Interviewer: The target is a CdiI immunity protein domain-containing protein from Stenotrophomonas: MIDFDESADVAKTLAWYMSSFFEGCEEGFVADFMVFCWQTLDPGSVAATDLRGDLFDACAGQLRELLQSVEETCGPWSPPAFWKRYIEWADYATLFSIEDQREFAQHDPGYIEPAFSVFAFTGGQEMRAEAMTVLAGCAASSTKRASYVRSVIESRLRVEAFAVRTR

The starting binder is a nanobody: EVQLVESGGGLVQPGGSLRLSCAASGFTFSSYGMSWVRQAPGKGLEWIGRILYSGATDYNPSLKSLVTISRDNSKNTLYLQMNSLRAEDTATYYCARNGSGSPFPDYWGQGTTVTVSS

Here is the predicted structure of the unmutated complex.
């Protein structure tokens, strides 16, 4: 029942990530940890959880350290490197071009997760099949990363339903 | 609960300027990023740009020189300034709230129509 409590108890989940974190790069774990910290720091989430200041500071410090290190530690085309670029784009408007997003989605056949962003960015014009495969995979995971990715794809699909009705 | 109401649309001459407004209610406006999106007749939705809760902006590169997005958190209002309007800018313009922690919209208003015609 470990992952089931993740979204409801920030302190317990953070402790789990910190106690399980090793030097080097376990790419899935690192990406999950990055997105957990990032989503926990979101203003809406802070309000909803009444987040303690020490937990906020711990998540912020950890995210800052990961954003600075993951390209070197995990490599520039790794899942953590994708999430570094995505988070910086999402939160600070740092450039993350559609060309670079396509490259992440296609660089490694075993890592198609970035298709969710290309799909959303292009208004559903690109990588639909890949995004649907990614969406199906999100059902098997309770991480903040899976939940976030699912929400972006589903929101894009809802927009398409709206646009068809209004044509 | 979330409500987004656009205003300021209408008929404008080519080369003209227009400012659209969006009144937001039902959520903590200052905590969310906001977007402008448009739909020309018979076309799909086109993202114009966004403004983060920090005030930083991010624009569709093809429209960057023509538009400015701003917000006034004290009035719960989002703005779109458009300049040098062309016939191809004729569209319904939508105010949208971005998802929490997301550069992408999750709620839309009803839209306001801009017609650029000589």
């Amino acid at each position: 029942m470990i992952d089931f409590d993740e979204s409801a108890d920030v302190a317990k989940t953070l402790a789990w990530y910190m106690s399980s974190f090793f030097e080097g790069c376990e790419e899935g774990f690192v990406a999950d940890f990055m997105v957990f910290c990032w989503q926990t720091l979101d203003p809406g989430s802070v309000a909803a959880t009444d987040l303690r200041g020490d937990l906020f500071d711990a998540c912020a410090g950890q995210l800052r350290e990961l954003l600075q290190s993951v390209e070197e530690t995990c490599g520039p085309w790794s899942p953590p490197a994708f999430w570094k670029r995505y988070i910086e784009w999402a939160d600070y408007a740092t450039l993350f071009s559609i060309e670079d997003q396509r490259e992440f989605a296609q660089h490694d056949p075993g890592y198609i997760e970035p298709a969710f962003s290309v799909f959303a960015f292009t208004g559903g014009q690109e990588m639909r099949a890949e995004a649907m495969t990614v969406l199906a995979g999100c059902a098997a995971s309770s991480t903040k990363r899976a939940s976030y990715v699912r929400s972006v794809i589903e929101s894009r699909l809802r927009v398409e339903a709206f646009a068809v009705r209004t044509r | 609960e979330v409500q987004l109401v656009e205003s300021g649309g209408g008929l404008v001459q080519p080369g003209g300027s227009l400012r659209l407004s969006c009144a937001a209610s039902g959520f903590t406006f200052s905590s969310y990023g906001m977007s402008w999106v448009r739909q020309a007749p018979g076309k799909g939705l086109e993202w114009i740009g966004r403004i983060l809760y920090s005030g930083a902006t991010d624009y569709n590169p093809s429209l960057k020189s023509l538009v400015t997005i701003s917000r006034d958190n004290s009035k719960n209002t989002l703005y779109l300034q458009m300049n040098s309007l062309r016939a191809e800018d004729t569209a319904t313009y939508y105010c949208a709230r971005n998802g929490s922690g997301s550069p992408f919209p999750d709620y839309w208003g009803q839209g306001t129509t801009v017609t650029v015609s000589s």

How does it sit?

Designer: It lies against a mostly helical surface. Numbering sequentially along each chain, rather than by an antibody scheme, CDR3 residues 100 to 104 reach target residues including Asp42, Trp89, Phe121 and Tyr148. CDR2 meets the target's Pro43 and the stretch from Trp89 to Tyr92, while the framework touches the region from Val159 to Thr166. All structures and effects on binding here come from computation, not experiment.

Interviewer: The binder's Tyr53, in CDR2, rests on the target's Pro43. What does Y53F do?

Designer: The variant ranks about the same, so the start remains the current lead. Phenylalanine keeps the contact with Pro43, which suggests that the ring makes this interaction and the hydroxyl adds little.

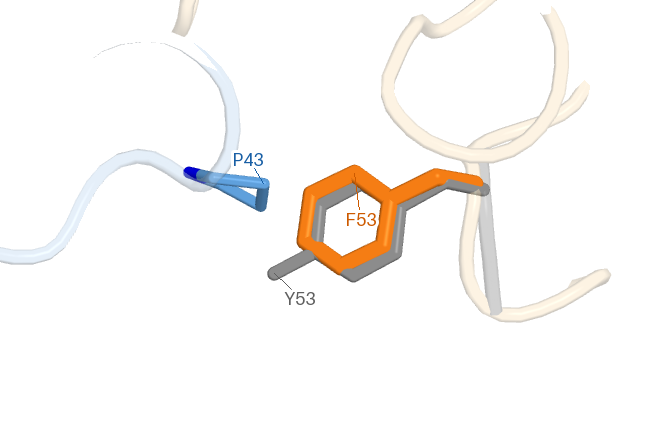
Y53F beside the target's Pro43, with the old side chain gray, the new one orange and target residues blue. Throughout, dashed lines are the polar contacts of just the one model drawn; only those that persist from model to model count as bonds in the text.

Interviewer: Ala56, also in CDR2, has no consistent contact with the target. What about A56I?

Designer: It is predicted to bind better and becomes the current lead. Ile56 reaches the target's Tyr92, probably because a longer hydrophobic side chain can cover aromatic surface that a methyl cannot. Elsewhere in the binder, Leu52 loses its own contact with Tyr92, and Ser31 gains one with the target's Pro43.

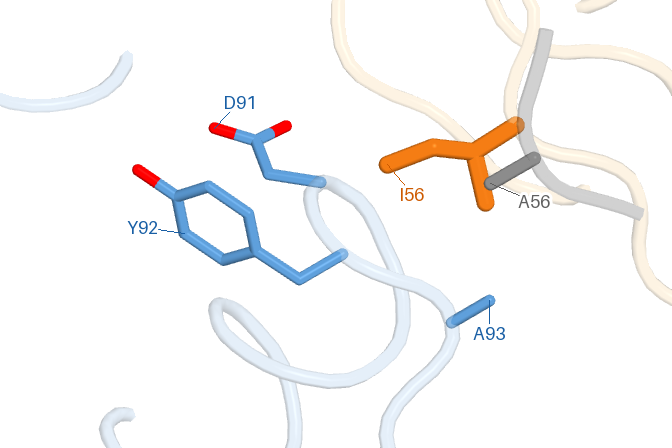
A56I with the target's Asp91, Tyr92 and Ala93.

Interviewer: In CDR3, Ser102 lies against the target's Tyr148. How does S102Y fare?

Designer: It ranks far worse, and the variant cannot be placed reliably on the target. With no trustworthy contacts to read, I can only infer that a site suited to serine lacks room for an aromatic ring.

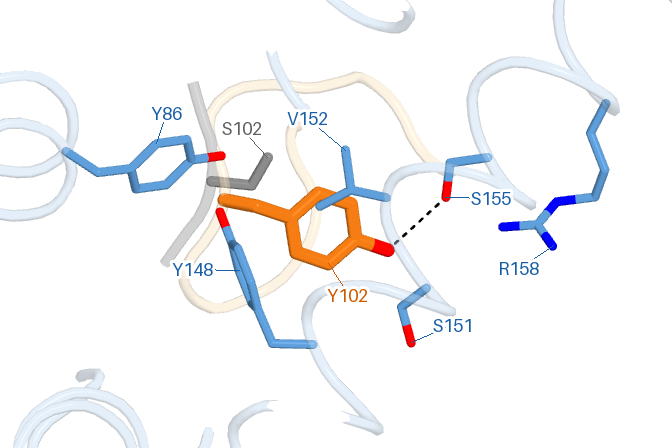
S102Y among target residues including Tyr86, Tyr148 and Val152.

Interviewer: Asp106 in CDR3 only grazes the target's Ser155 and Arg158. What happens with D106Q?

Designer: The predicted effect is neutral, so Asp106 stays. Glutamine brushes the same residues just as lightly, and the binder's Leu52 regains the target's Tyr92. An acid near an arginine can look important, but this charge seems to contribute little.

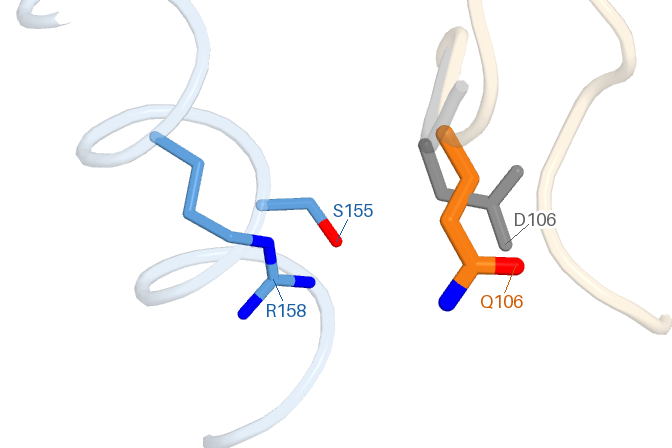
D106Q near the target's Ser155 and Arg158.

Interviewer: In CDR2, Arg50 hydrogen-bonds to the target backbone at Trp89 and Ala90 and leans on Ala90, while Leu52 touches the target's Asp91. What about R50I+L52M?

Designer: The pair is computed to be strongly unfavorable, with no dependable binding arrangement. Isoleucine's side chain cannot donate arginine's hydrogen bonds, which is a plausible cause. The substitutions come together, though, so methionine may share the blame.

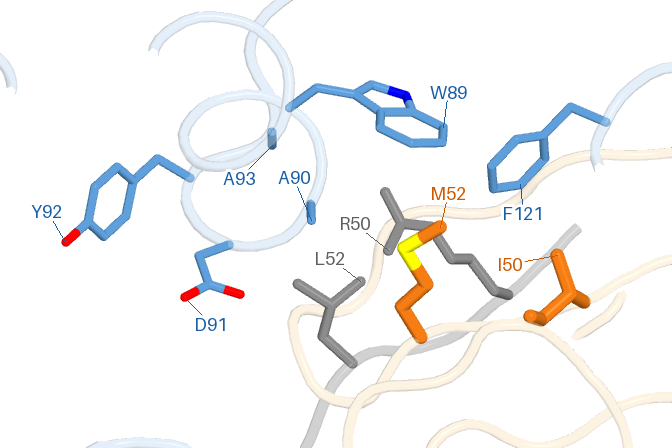
R50I+L52M with the target's Trp89 to Ala93 and Phe121.

Interviewer: Gly101 in CDR3 hydrogen-bonds through its backbone to the target's Asp42 and Tyr148. What does G101A change?

Designer: The ranking is essentially unchanged, and the current lead keeps glycine. Alanine preserves both backbone bonds and adds packing against the target's Trp38 and Asp42. There appears to be room for a side chain, although a methyl brings no clear gain.

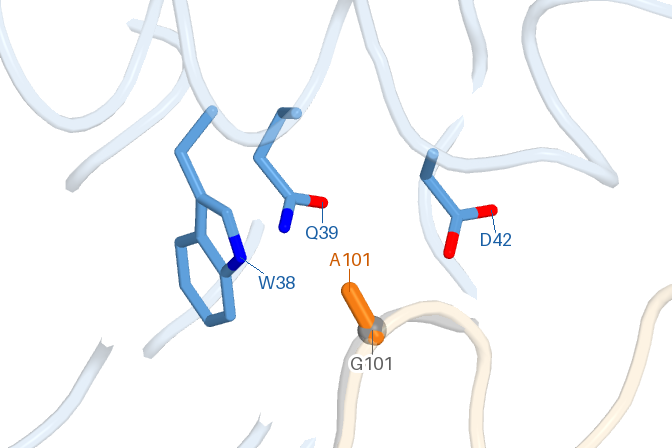
G101A beside the target's Trp38, Gln39 and Asp42.

Interviewer: The binder's Ile56 sits against the target's Tyr92. How does I56W compare?

Designer: It is predicted to bind much worse, so isoleucine is retained. The variant's position on the target is uncertain. Since isoleucine outranks both alanine and tryptophan, the site probably rewards moderate hydrophobic bulk but cannot fit a broad, rigid indole.

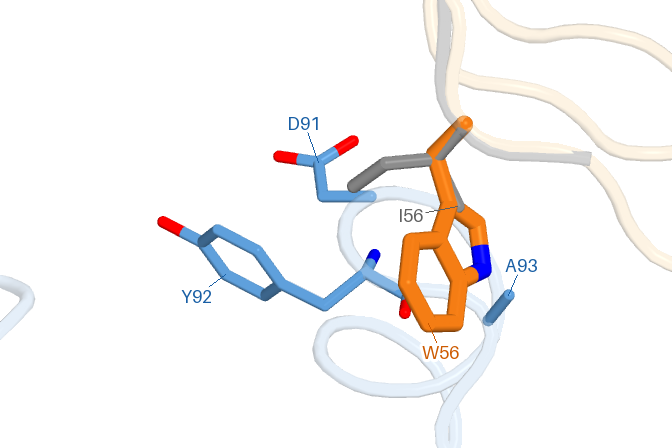
I56W laid onto the earlier design's pose, with the target's Asp91, Tyr92 and Ala93.

Interviewer: Pro103 in CDR3 nestles against the target's Tyr86, Trp89 and Ala90. What is the effect of P103R?

Designer: The predicted effect is strongly negative, and no convincing complex emerges. Proline restrains the loop and offers a compact, nonpolar surface to the aromatic rings. Arginine would give up both features and bring a charge into a largely hydrophobic patch.

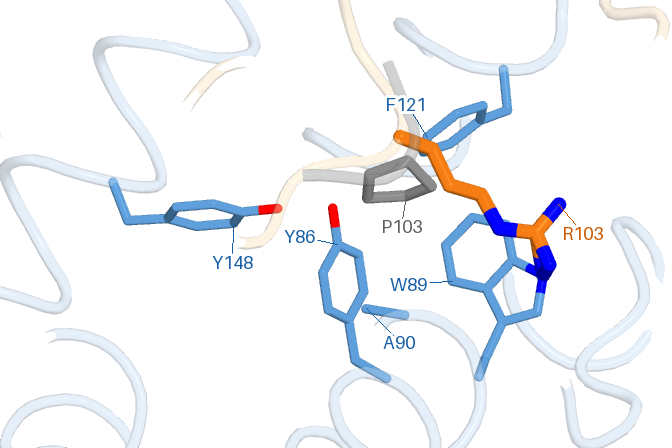
P103R among target residues including Tyr86, Trp89 and Ala90.

Interviewer: Asp58 in CDR2 hydrogen-bonds to the target's Trp89 in the starting design, but in the current lead it just touches Ala93. What about D58E?

Designer: This variant ranks better and becomes the current lead, carrying A56I+D58E. Glu58 makes a hydrogen bond to Trp89. The charge is the same, so the likely advantage is reach: an extra methylene may bring the carboxylate comfortably up to the indole NH.

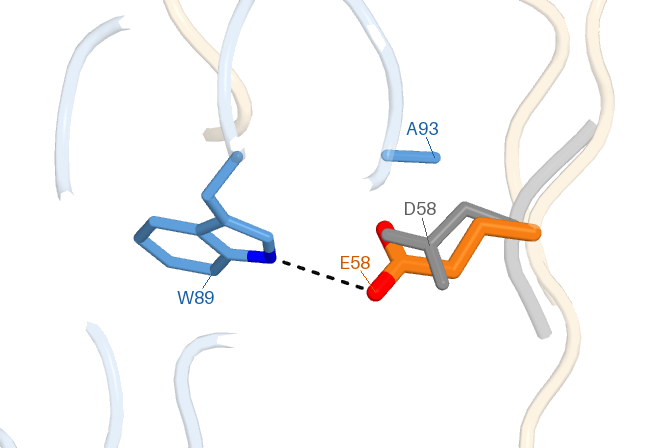
D58E with the target's Trp89 and Ala93.

Interviewer: Phe104 in CDR3 contacts the target's Trp89, Ala120, Phe121 and Val152. Where does F104A rank?

Designer: Far worse than the current lead, and without a reliable placement. Those target residues form a hydrophobic pocket that the phenyl ring appears to fill. Alanine would leave most of it empty, which points to Phe104 as an anchor.

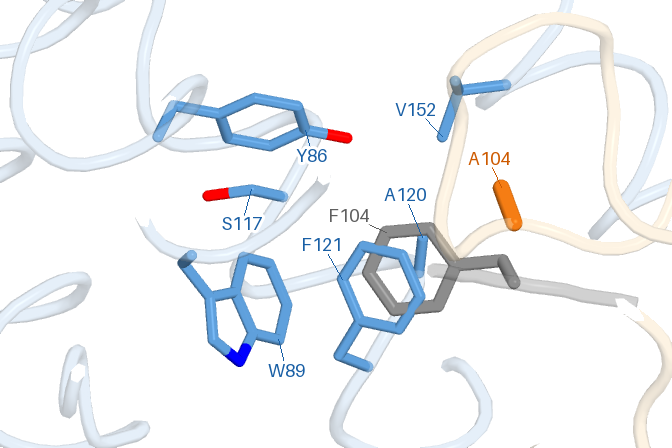
F104A among target residues including Trp89, Ala120, Phe121 and Val152.

Interviewer: Back at the binder's Ser102, against the target's Tyr148, what does S102D do?

Designer: It is computed to be highly unfavorable. Yet Asp102 keeps the packing and adds a hydrogen bond to Tyr148. The binder also gains a Leu45 contact with the target's Ala163, and a backbone hydrogen bond from Pro105 to the target's Ser155. These contacts do not explain the result. One possibility is the cost of stripping water from a carboxylate in a confined site.

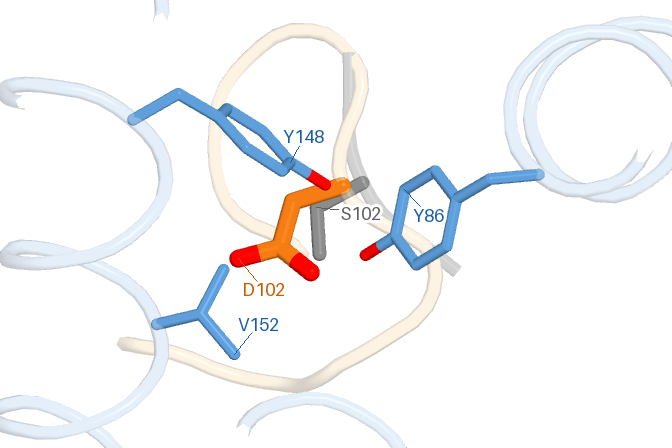
S102D with the target's Tyr86, Tyr148 and Val152.

Interviewer: And P103K, replacing the binder's proline that meets the target's Tyr86, Trp89 and Ala90?

Designer: That variant is predicted to bind far worse, and its contacts cannot be assigned with confidence. Lysine, like arginine, is long, flexible and positive. Neither variant separates the cost of introducing such a side chain from that of losing proline's rigidity.

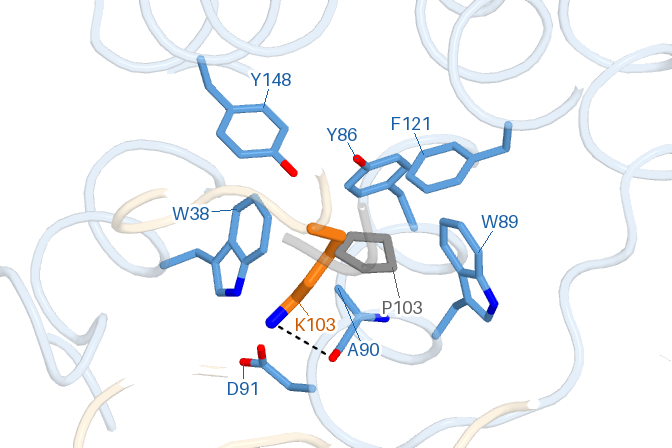
P103K with target residues including Tyr86, Trp89, Ala90 and Tyr148.

Interviewer: In CDR3, Ser100 hydrogen-bonds to the target's Asp42, and the Gly101 backbone to Asp42 and Tyr148. What comes of S100I+G101I?

Designer: A large negative predicted effect, with no well-defined complex. Isoleucine at 100 removes the hydroxyl that suits Asp42, and adjacent side chains that branch close to the backbone could distort the loop. Either substitution, or both, may be responsible.

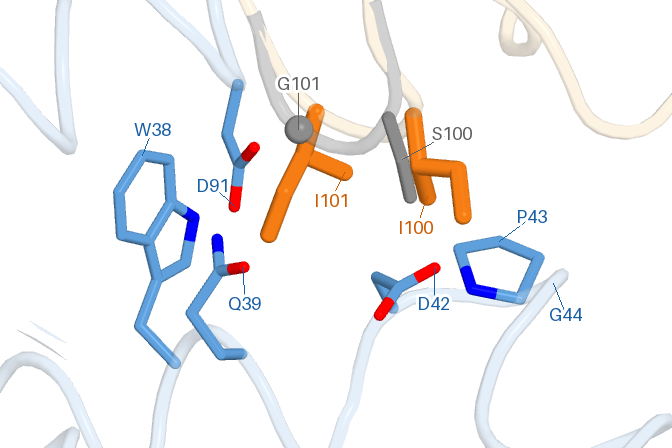
S100I+G101I near target residues including Trp38, Gln39, Asp42 and Pro43.

Interviewer: The binder's Leu52 touches the target's Asp91, and its Asp106 now only skims the target's Ser155. How about L52F+D106H?

Designer: Together they rank much worse, leaving the binding geometry unresolved. Position 106 tolerates glutamine, so I suspect crowding by the ring at 52. Histidine is different chemistry, however, and this pair cannot exclude it as a cause.

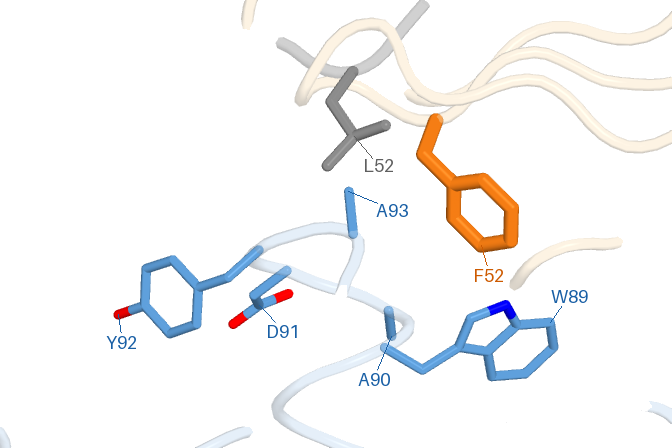
L52F beside the target's Trp89 to Ala93.

Interviewer: Ser31 in CDR1 touches the target's Pro43, and Gly101 in CDR3 has its backbone bonds to Asp42 and Tyr148. What does S31Y+G101L do?

Designer: The combination is computed to be favorable and joins A56I+D58E in the current lead. Tyr31 spreads over the target's Pro43, Gly44 and Ala47. Leu101 lies against the target's Trp38, Gln39 and Asp42, keeping the backbone bond to Tyr148 but not the one to Asp42. The binder's Ser102 also loses contact with Tyr148, and its Pro103 with Tyr86. Broader coverage of this helical surface probably outweighs those losses, though neither substitution can be credited alone.

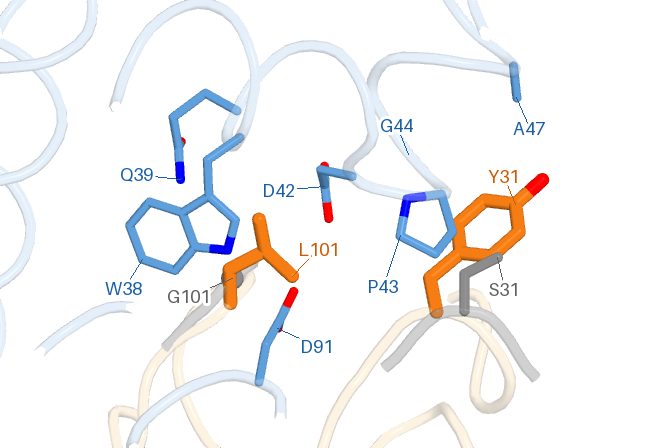
S31Y+G101L with target residues including Trp38, Gln39, Asp42, Pro43, Gly44 and Ala47.

Interviewer: The binder's Leu52 still rests on the target's Asp91. What about L52Y?

Designer: It is predicted to bind far worse, with no credible placement, so leucine stays. This substitution stands alone, which strengthens the inference that an aromatic ring fits poorly at 52, perhaps because it crowds the target around Asp91.

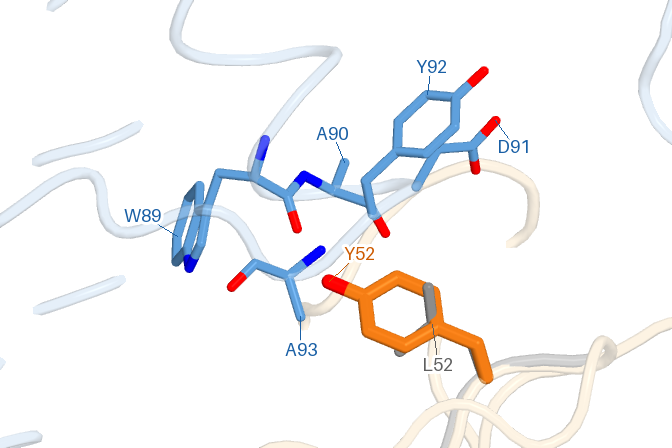
L52Y laid onto the earlier design's pose, with the target's Trp89 to Ala93.

Interviewer: Which design ranks best overall?

Designer: The one carrying S31Y+A56I+D58E+G101L: EVQLVESGGGLVQPGGSLRLSCAASGFTFSYYGMSWVRQAPGKGLEWIGRILYSGITEYNPSLKSLVTISRDNSKNTLYLQMNSLRAEDTATYYCARNGSLSPFPDYWGQGTTVTVSS

It ranks far better than the start, and its interface is predicted with confidence.

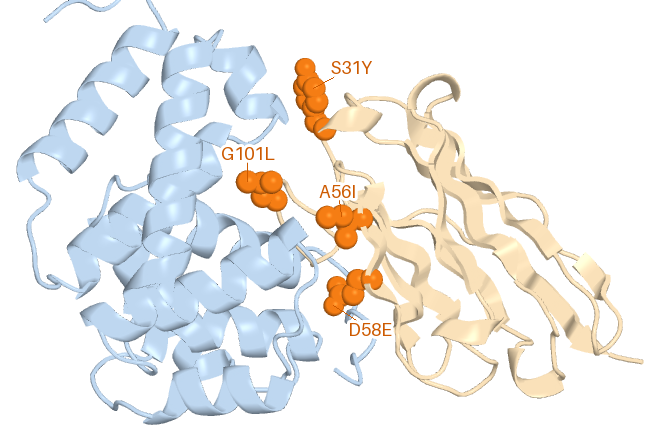
The whole final complex, with the target pale blue, the binder pale orange and the side chains that differ from the start as orange spheres.

Interviewer: What does this target want from a binder?

Designer: The predictions favor an interface built around the target's Trp89. From CDR3, that means compact Pro103 against it and aromatic Phe104 in the pocket it forms with Ser117, Ala120, Phe121 and Val152. From CDR2, it means Arg50 bonding to the target backbone, an acid with glutamate's reach at 58, and medium aliphatic side chains at 52 and 56 for the target's Asp91 and Tyr92.

Along the target's Trp38 to Ala47, they favor the binder's Tyr31 and Leu101 as a pair, with Ser100 bonding to Asp42 and either tyrosine or phenylalanine at 53. Framework Trp108 covers the target's Val159 and Phe162, though no variant tests its contribution.

They disfavor aromatic rings at binder position 52, tryptophan at 56, tyrosine or aspartate in place of small, neutral Ser102, long positive side chains at 103, and trimming Phe104 to alanine. Replacing Arg50 or Ser100 with isoleucine also looks risky, although that evidence comes only from paired substitutions.